The binder covers a largely helical surface of a haloacid dehalogenase from Chloroflexota. A long helix rich in charged and polar side chains runs through the site, with an aromatic patch beside it and a short helical segment offering proline, alanine and exposed backbone. The binder is a 92-residue minibinder, and each step applies one or more substitutions to the current lead, the best design up to that point. All structures and binding outcomes here are computed; none is measured.

Target sequence: MPPFDALLFDLGNTLIYFDGDRPLVFAQADAELLHHLKLAGLNLEGEAFLEDFRNRLSDYFTERESAFVEYTTAHILRTLLADWGYPQVPTGLIRSVLRAMYAVSEAHWHLEVDTIPTLSILRREGYRLGVISNASDDDNVQALVDKAGIRLYFDFIMTSASVGIRKPNPRIFSLALENWDFPPGRVAMIGDTLGADILGAKNAGLFSIWITRRADVPANRAHADTLRSDAVISSLSELLELLAQMSSWNVA

Starting binder sequence: MLTKEEVIERHKKLIERFKKKGYKLYAAKNKRGKVVALLAVKEEKAEQFDKVRKEKRNFSDFKDEDLKNVVMLSGEDVYYSGNLEVEEIKVV

This is the structural model for those sequences.
Amino acid sequence: MPPFDALLFDLGNTLIYFDGDRPLVFAQADAELLHHLKLAGLNLEGEAFLEDFRNRLSDYFTERESAFVEYTTAHILRTLLADWGYPQVPTGLIRSVLRAMYAVSEAHWHLEVDTIPTLSILRREGYRLGVISNASDDDNVQALVDKAGIRLYFDFIMTSASVGIRKPNPRIFSLALENWDFPPGRVAMIGDTLGADILGAKNAGLFSIWITRRADVPANRAHADTLRSDAVISSLSELLELLAQMSSWNVA
Amino acid sequence: MLTKEEVIERHKKLIERFKKKGYKLYAAKNKRGKVVALLAVKEEKAEQFDKVRKEKRNFSDFKDEDLKNVVMLSGEDVYYSGNLEVEEIKVV
């Protein structure tokens, strides 16, 4: 008997990884945003505009950490443009310029070598699969999933941007489980971020599996002494072995 | 945007815990003087970290090796925040 009915995955540093120089890539992404706004006819003083955009993003990232609420990059951009004299920019323009901005960073996201082999086996063994991702833009996440070719493995791809709530708030896990009718005890969460994935899973009553391959980062060290997952794996390949061992334990 | 005092008060218990463990505290601040990230480094590693933060001027210039001993108590995606200066916090 499988130990769980369903598995939830984080996306970044779990199923896919980033290989870019983040400061350089984000500066290039910002330049693409401005370029496309100007092509659309907006008269913007570029240096001051980009500085304002970065300041608003910085303020937003700080605020969302304490409240676990997701306002989205689109909301920030719309507010910024209104303050710069463009209060009625069509939603279609907002989406297209953000698409161009995110395309820069999307080029640097890559599939982990064991993602597809692992997901294929899990589906074959009858596990239901879903994604919960903290992200400020839903279209960006959906594009990353399609680029990686992994959409077909998942019943749903949920983002904090799409529901307004971020991990570790247990509410986003409850919303994800509404896609299924499994109780939380029949679901495991696999992710790299202790303060979001593991804490959130524990708060929501899910089994928590910490994947460590890309998890040695400053943010996780804040939780090292106080937060312990139910299981630890170093790669997605090890998830299959863990689940097989747990099936043996459940026979008793 | 939160001031230094507001960030310290919001994370007061976490700061006290790491201070008791022998950590020095730091803030990554933007050009407006606002705190974007709150960092901690064990005192025995702090001399090397102090050297790096004074030499590199901007947090975005830090490599993974420079951050090896850093605990991030608050903050996300500091690379989005542009030029951030890292300075020591004197916590009362």

The first step combines L73→Y and Y79→W, and predicted affinity decreases sharply. In the starting binder, L73 on the third strand grazes target E65 and A222, while the loop residue Y79 rests against target R22 and F26. The variant cannot be placed on the target with confidence, so its contacts are unknown. Both substitutions add bulk, making crowding a plausible cause, but neither can be blamed alone.

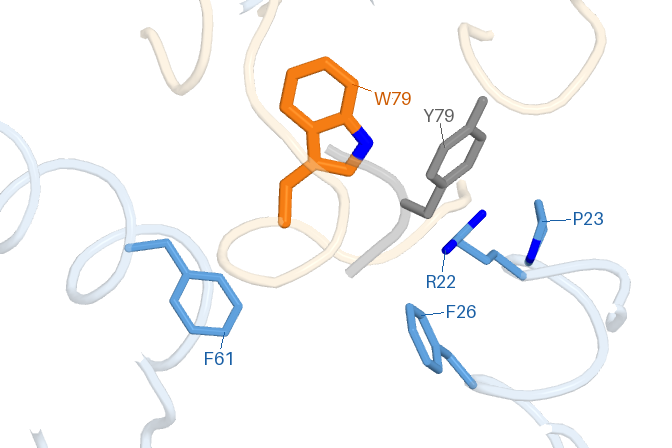
Y79→W, with the variant laid onto the earlier pose; the old side chain is gray, the new one orange, and target R22, P23, F26 and F61 blue. These views use one predicted model apiece and draw its polar contacts as dashes; the text counts only contacts that most of the models share.

The loop substitution R32→N is computed to be unfavorable. Arginine lies against target N55 and forms a salt bridge with target D59, whereas asparagine finds no lasting partner. A short, neutral amide probably lacks the reach and charge to engage this acidic stretch of the long helix.

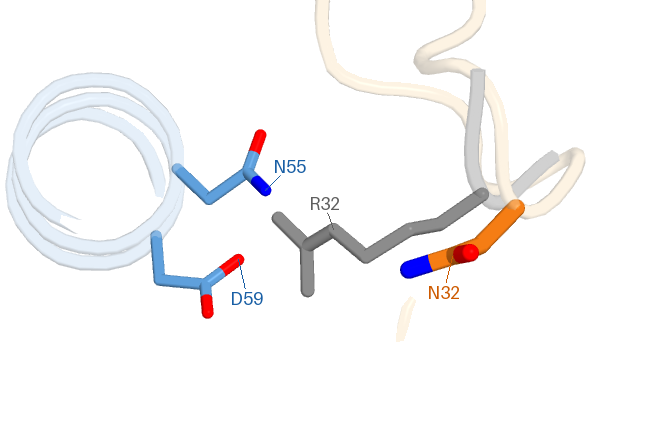
R32→N beside target N55 and D59.

With R17→S, in its first helix, the binder underperforms in silico. R17 only brushes target A222 and T226, and serine makes no persistent contact at all. Elsewhere, binder Y79 loses its packing against target F26, which suggests that a long side chain at the rim can influence how the whole binder sits.

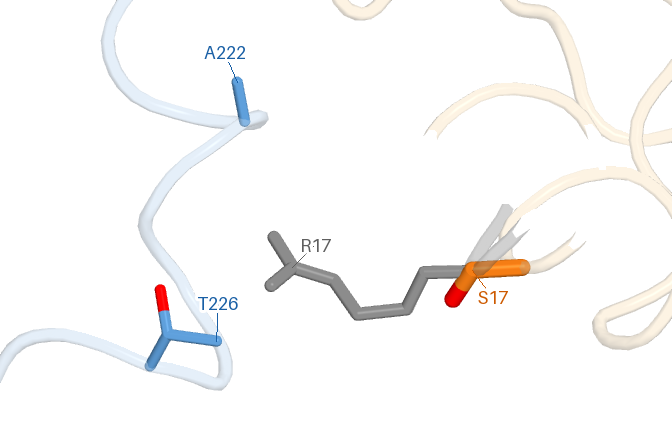
R17→S with target A222 and T226.

Two substitutions in one binder loop, E76→A and Y80→L, are together inferior by the score. Glutamate forms salt bridges with target R64 and R166, whereas alanine only grazes target E65 and A219. Tyrosine lies against target F26 and F61, and leucine keeps just F26. Binder V70 gains contact with target P218, apparently too little to compensate. The lost charge pairing and the reduced aromatic packing could each matter, and this step does not separate them.

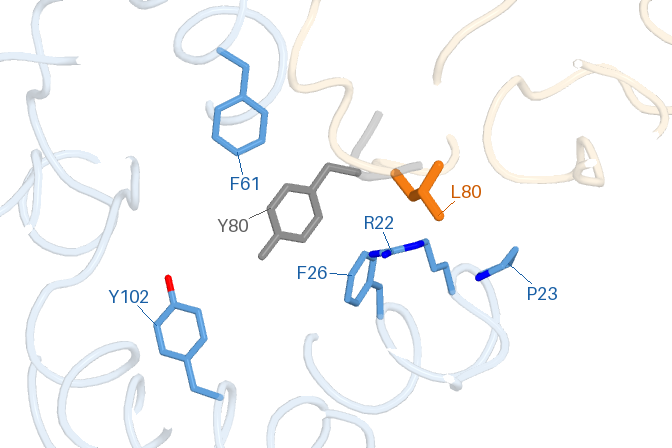
Y80→L with target R22, P23, F26, F61 and Y102.

Back in the binder's first helix, R10→M leaves predicted affinity about the same. The hydrogen bond from arginine to target S66 gives way to a glancing contact with target L199. Binder M1 now meets target R171, and binder L2 and V7 meet target F68, while the salt bridge from binder E76 to target R166 disappears. The binder appears to settle differently, with gains offsetting losses, and the substitution is not kept.

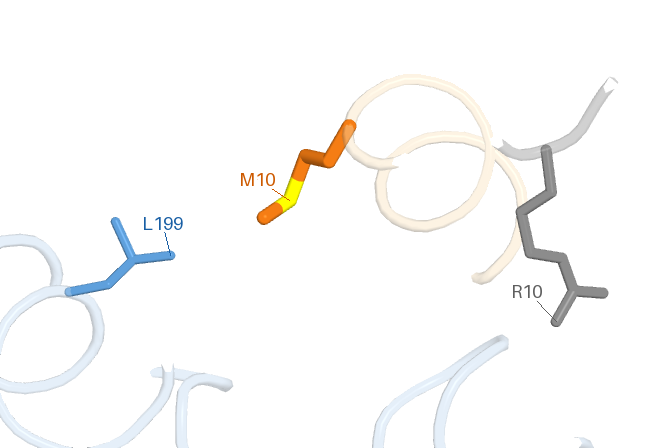
R10→M near target L199, with the old binder laid onto the new pose.

At the binder's amino terminus, M1→L is predicted to weaken binding. Methionine lies against target D59; leucine instead touches target T62, about a turn along the helix. Both side chains are hydrophobic, so the difference may be one of shape, with flexible, unbranched methionine following this surface more easily.

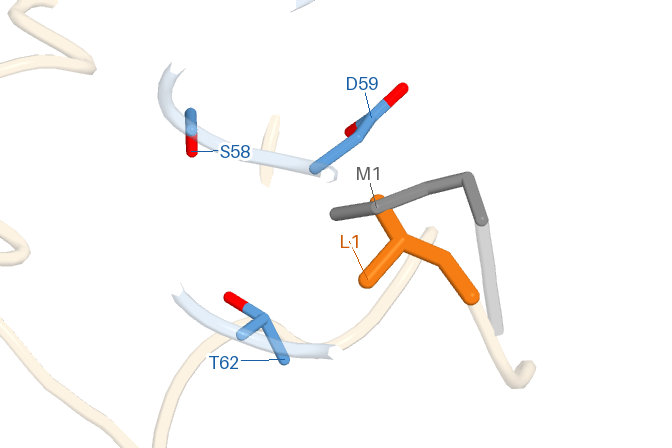
M1→L alongside target S58, D59 and T62.

The next step, V71→R on the binder's third strand, is far inferior by the score. Valine nestles against target R221 and A222, but the arginine variant yields no reliable bound arrangement. A likely explanation is that a long, positive side chain fits poorly in a close-packed spot next to the target's own arginine.

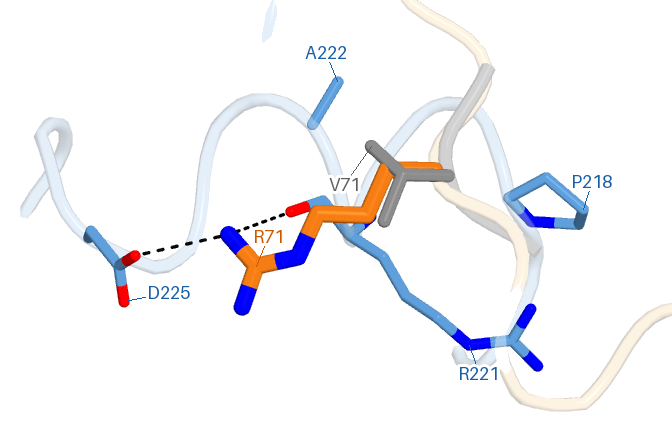
V71→R with target P218, R221, A222 and D225.

Pairing L2→I with V36→M is computed to be roughly neutral. Near the binder's terminus, isoleucine turns a faint contact with target T62 into fuller packing. On the second strand, V36 skims target S58 and T62, whereas methionine sits firmly against S58. Closer contact with these small polar residues brings no evident net benefit, and the starting design remains the current lead.

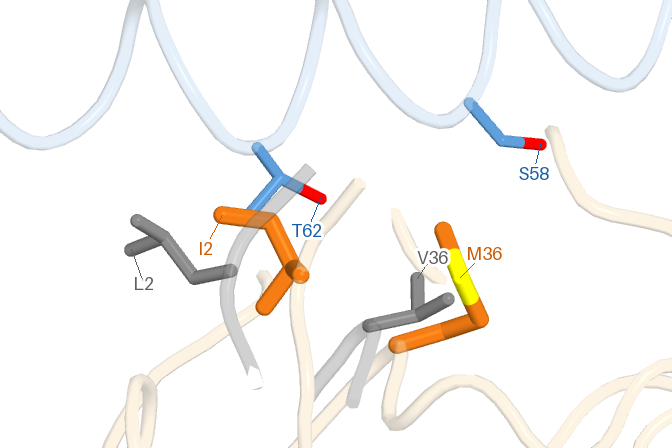
V36→M and L2→I with target S58 and T62.

For L67→S, in the binder's third helix, predicted affinity decreases. The hydrogen bond to target R221 survives, as it uses the binder's backbone. The losses lie elsewhere: binder Y79 leaves target R22, and binder Y80 leaves target F26. Leucine may help position the segment leading to these tyrosines in a way that small, polar serine cannot.

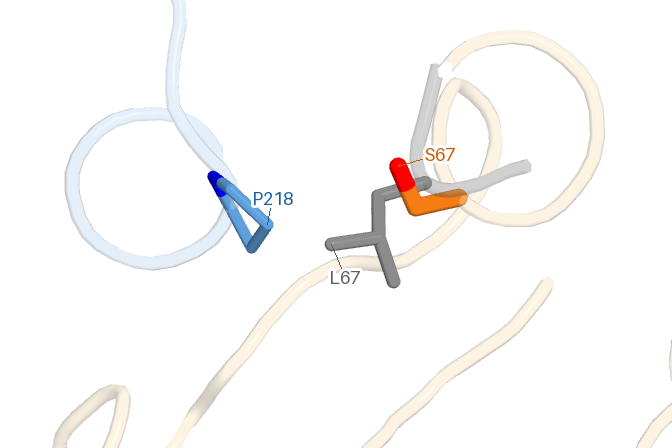
L67→S next to target P218.

The substitution Y79→Q is predicted to strengthen binding. Tyrosine's packing against target R22 and F26 is lost, and glutamine has no stable contact of its own. However, binder Y80 now reaches target R22 and binder L67 meets target P218, although the salt bridge from binder E76 to target R166 is gone. A bulky ring at position 79 may hinder the seating of its neighbors, a reading compatible with the earlier tryptophan variant. This design becomes the current lead.

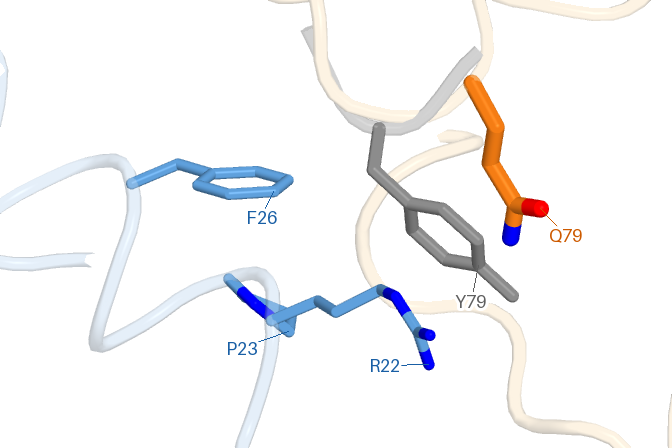
Y79→Q with target R22, P23 and F26.

On that background, K31→S together with S81→V outperforms the current lead in silico. Binder K31 leans on target E51 and makes a backbone hydrogen bond to target N55; serine keeps that bond and adds side-chain hydrogen bonds to both residues. In another loop, binder S81 touches target S58 and F61, and valine extends this packing to target R54 and L57. Binder M1 also gains a backbone hydrogen bond to target E63. A hydroxyl among polar groups and a nonpolar side chain beside leucine and phenylalanine both make chemical sense, but their contributions cannot be separated. Both are carried forward.

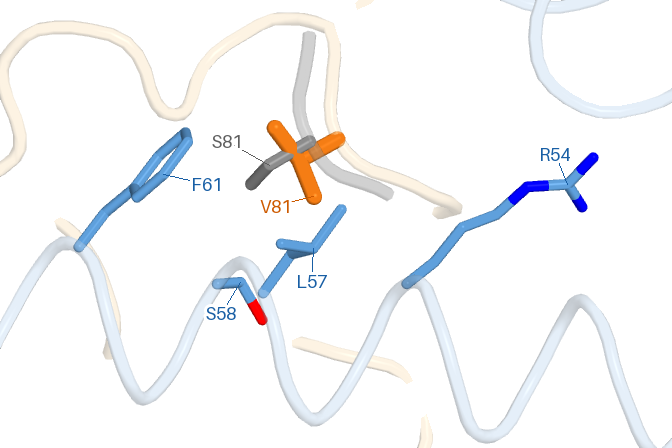
S81→V with target R54, L57, S58 and F61.

Made alone on the new lead, Y80→L is computed to be strongly unfavorable. Tyrosine here spans target R22, P23 and F26, while leucine stays largely clear of the target. Binder N30 loses its hold on target N55 and S58, and binder R10 its packing on target S66. Salt bridges appear from binder R32 to target D59 and from binder E76 to target R64, but do not compensate. The broad aromatic ring seems to anchor the loop, and its removal may also have contributed to the earlier result with E76→A.

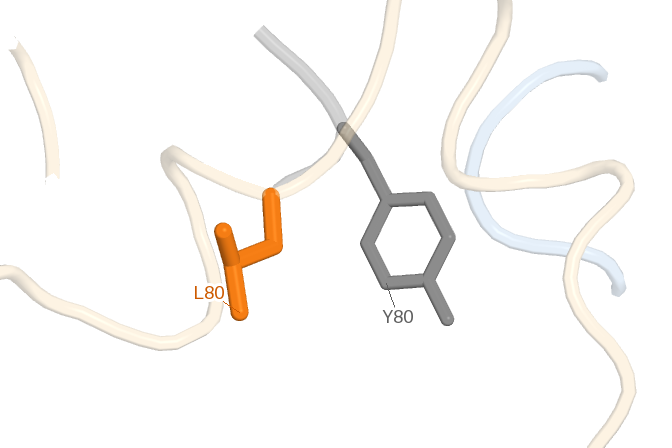
Y80→L, with the old binder laid onto the new pose and no target residue near enough to draw.

M72→I, on the third strand, is predicted to weaken binding greatly. Both residues pack against target P218 and share a backbone-to-backbone hydrogen bond with it, so the local contacts do not explain the drop. Farther away, binder Y80 loses target P23 and binder V81 loses target L57, while binder D77 gains a salt bridge to target R166. Isoleucine branches close to the backbone and might disturb the strand enough to shift the following loop.

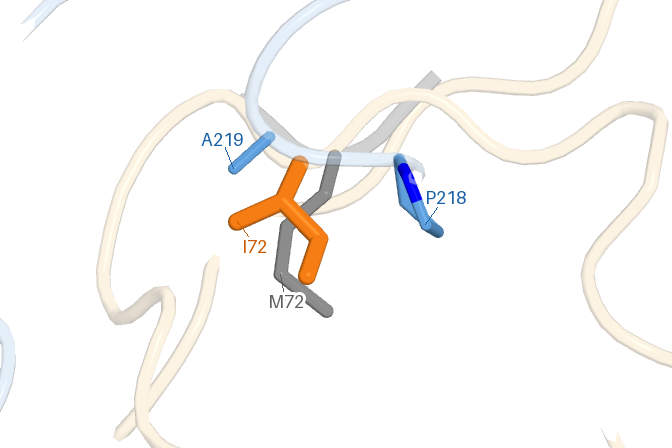
M72→I beside target P218 and A219.

Taken by itself, L2→I is about level with the current lead by the score. Leucine lightly touches target T62 and E63, and isoleucine again packs more fully on T62. Binder R17 gains contact with target T226 and binder K34 pairs with target D59, but the hydrogen bonds from binder M1 to target E63 and binder R10 to target S66 are lost. The exchanges appear to cancel, and leucine stays.

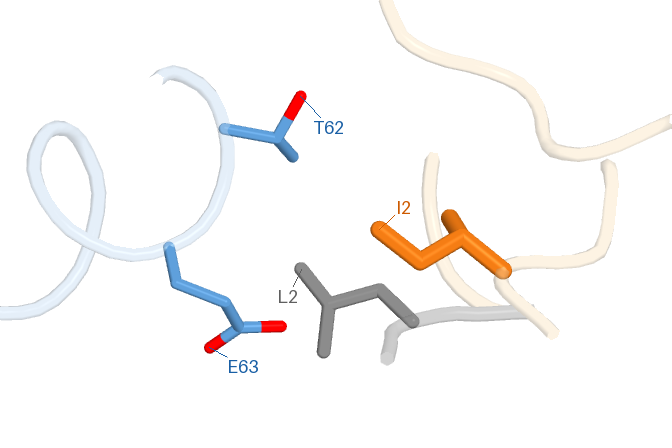
L2→I with target T62 and E63.

The best design overall carries K31→S, Y79→Q and S81→V. It is far superior to the starting binder by the score, and its interface is predicted with confidence.

Final binder sequence: MLTKEEVIERHKKLIERFKKKGYKLYAAKNSRGKVVALLAVKEEKAEQFDKVRKEKRNFSDFKDEDLKNVVMLSGEDVQYVGNLEVEEIKVV

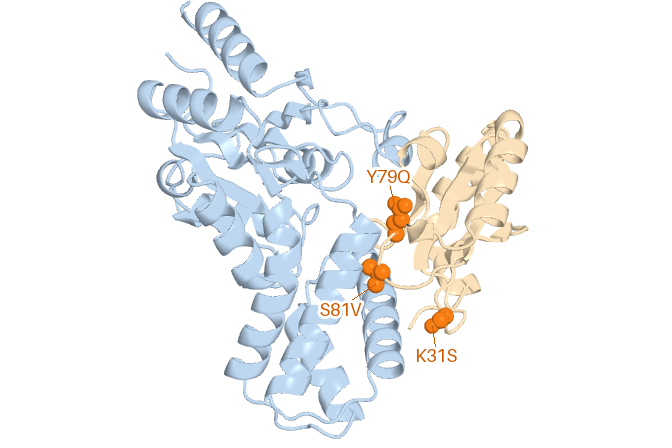
The whole final complex, with the target pale blue, the binder pale orange and the side chains changed by K31→S, Y79→Q and S81→V as orange spheres.

The predictions favor a binder that holds the aromatic patch, the long helix and the short helical segment together. Against target R22, P23 and F26, they favor tyrosine at binder position 80, with glutamine rather than another ring at 79. Along the long helix, they favor the binder's small, hydrogen-bonding S31 in combination with nonpolar V81, a long positive side chain at 32 and methionine at 1. Around target P218, R221 and A222, they favor the binder's compact V71 and unbranched M72 amid backbone hydrogen bonds, supported by binder L67 and R17.

Binder positions 2, 10 and 36 tolerate the hydrophobic substitutions tried, without predicted gain. The changes the predictions most disfavor are arginine at 71, isoleucine at 72, leucine at 80, and larger aromatic side chains at 73 and 79 together.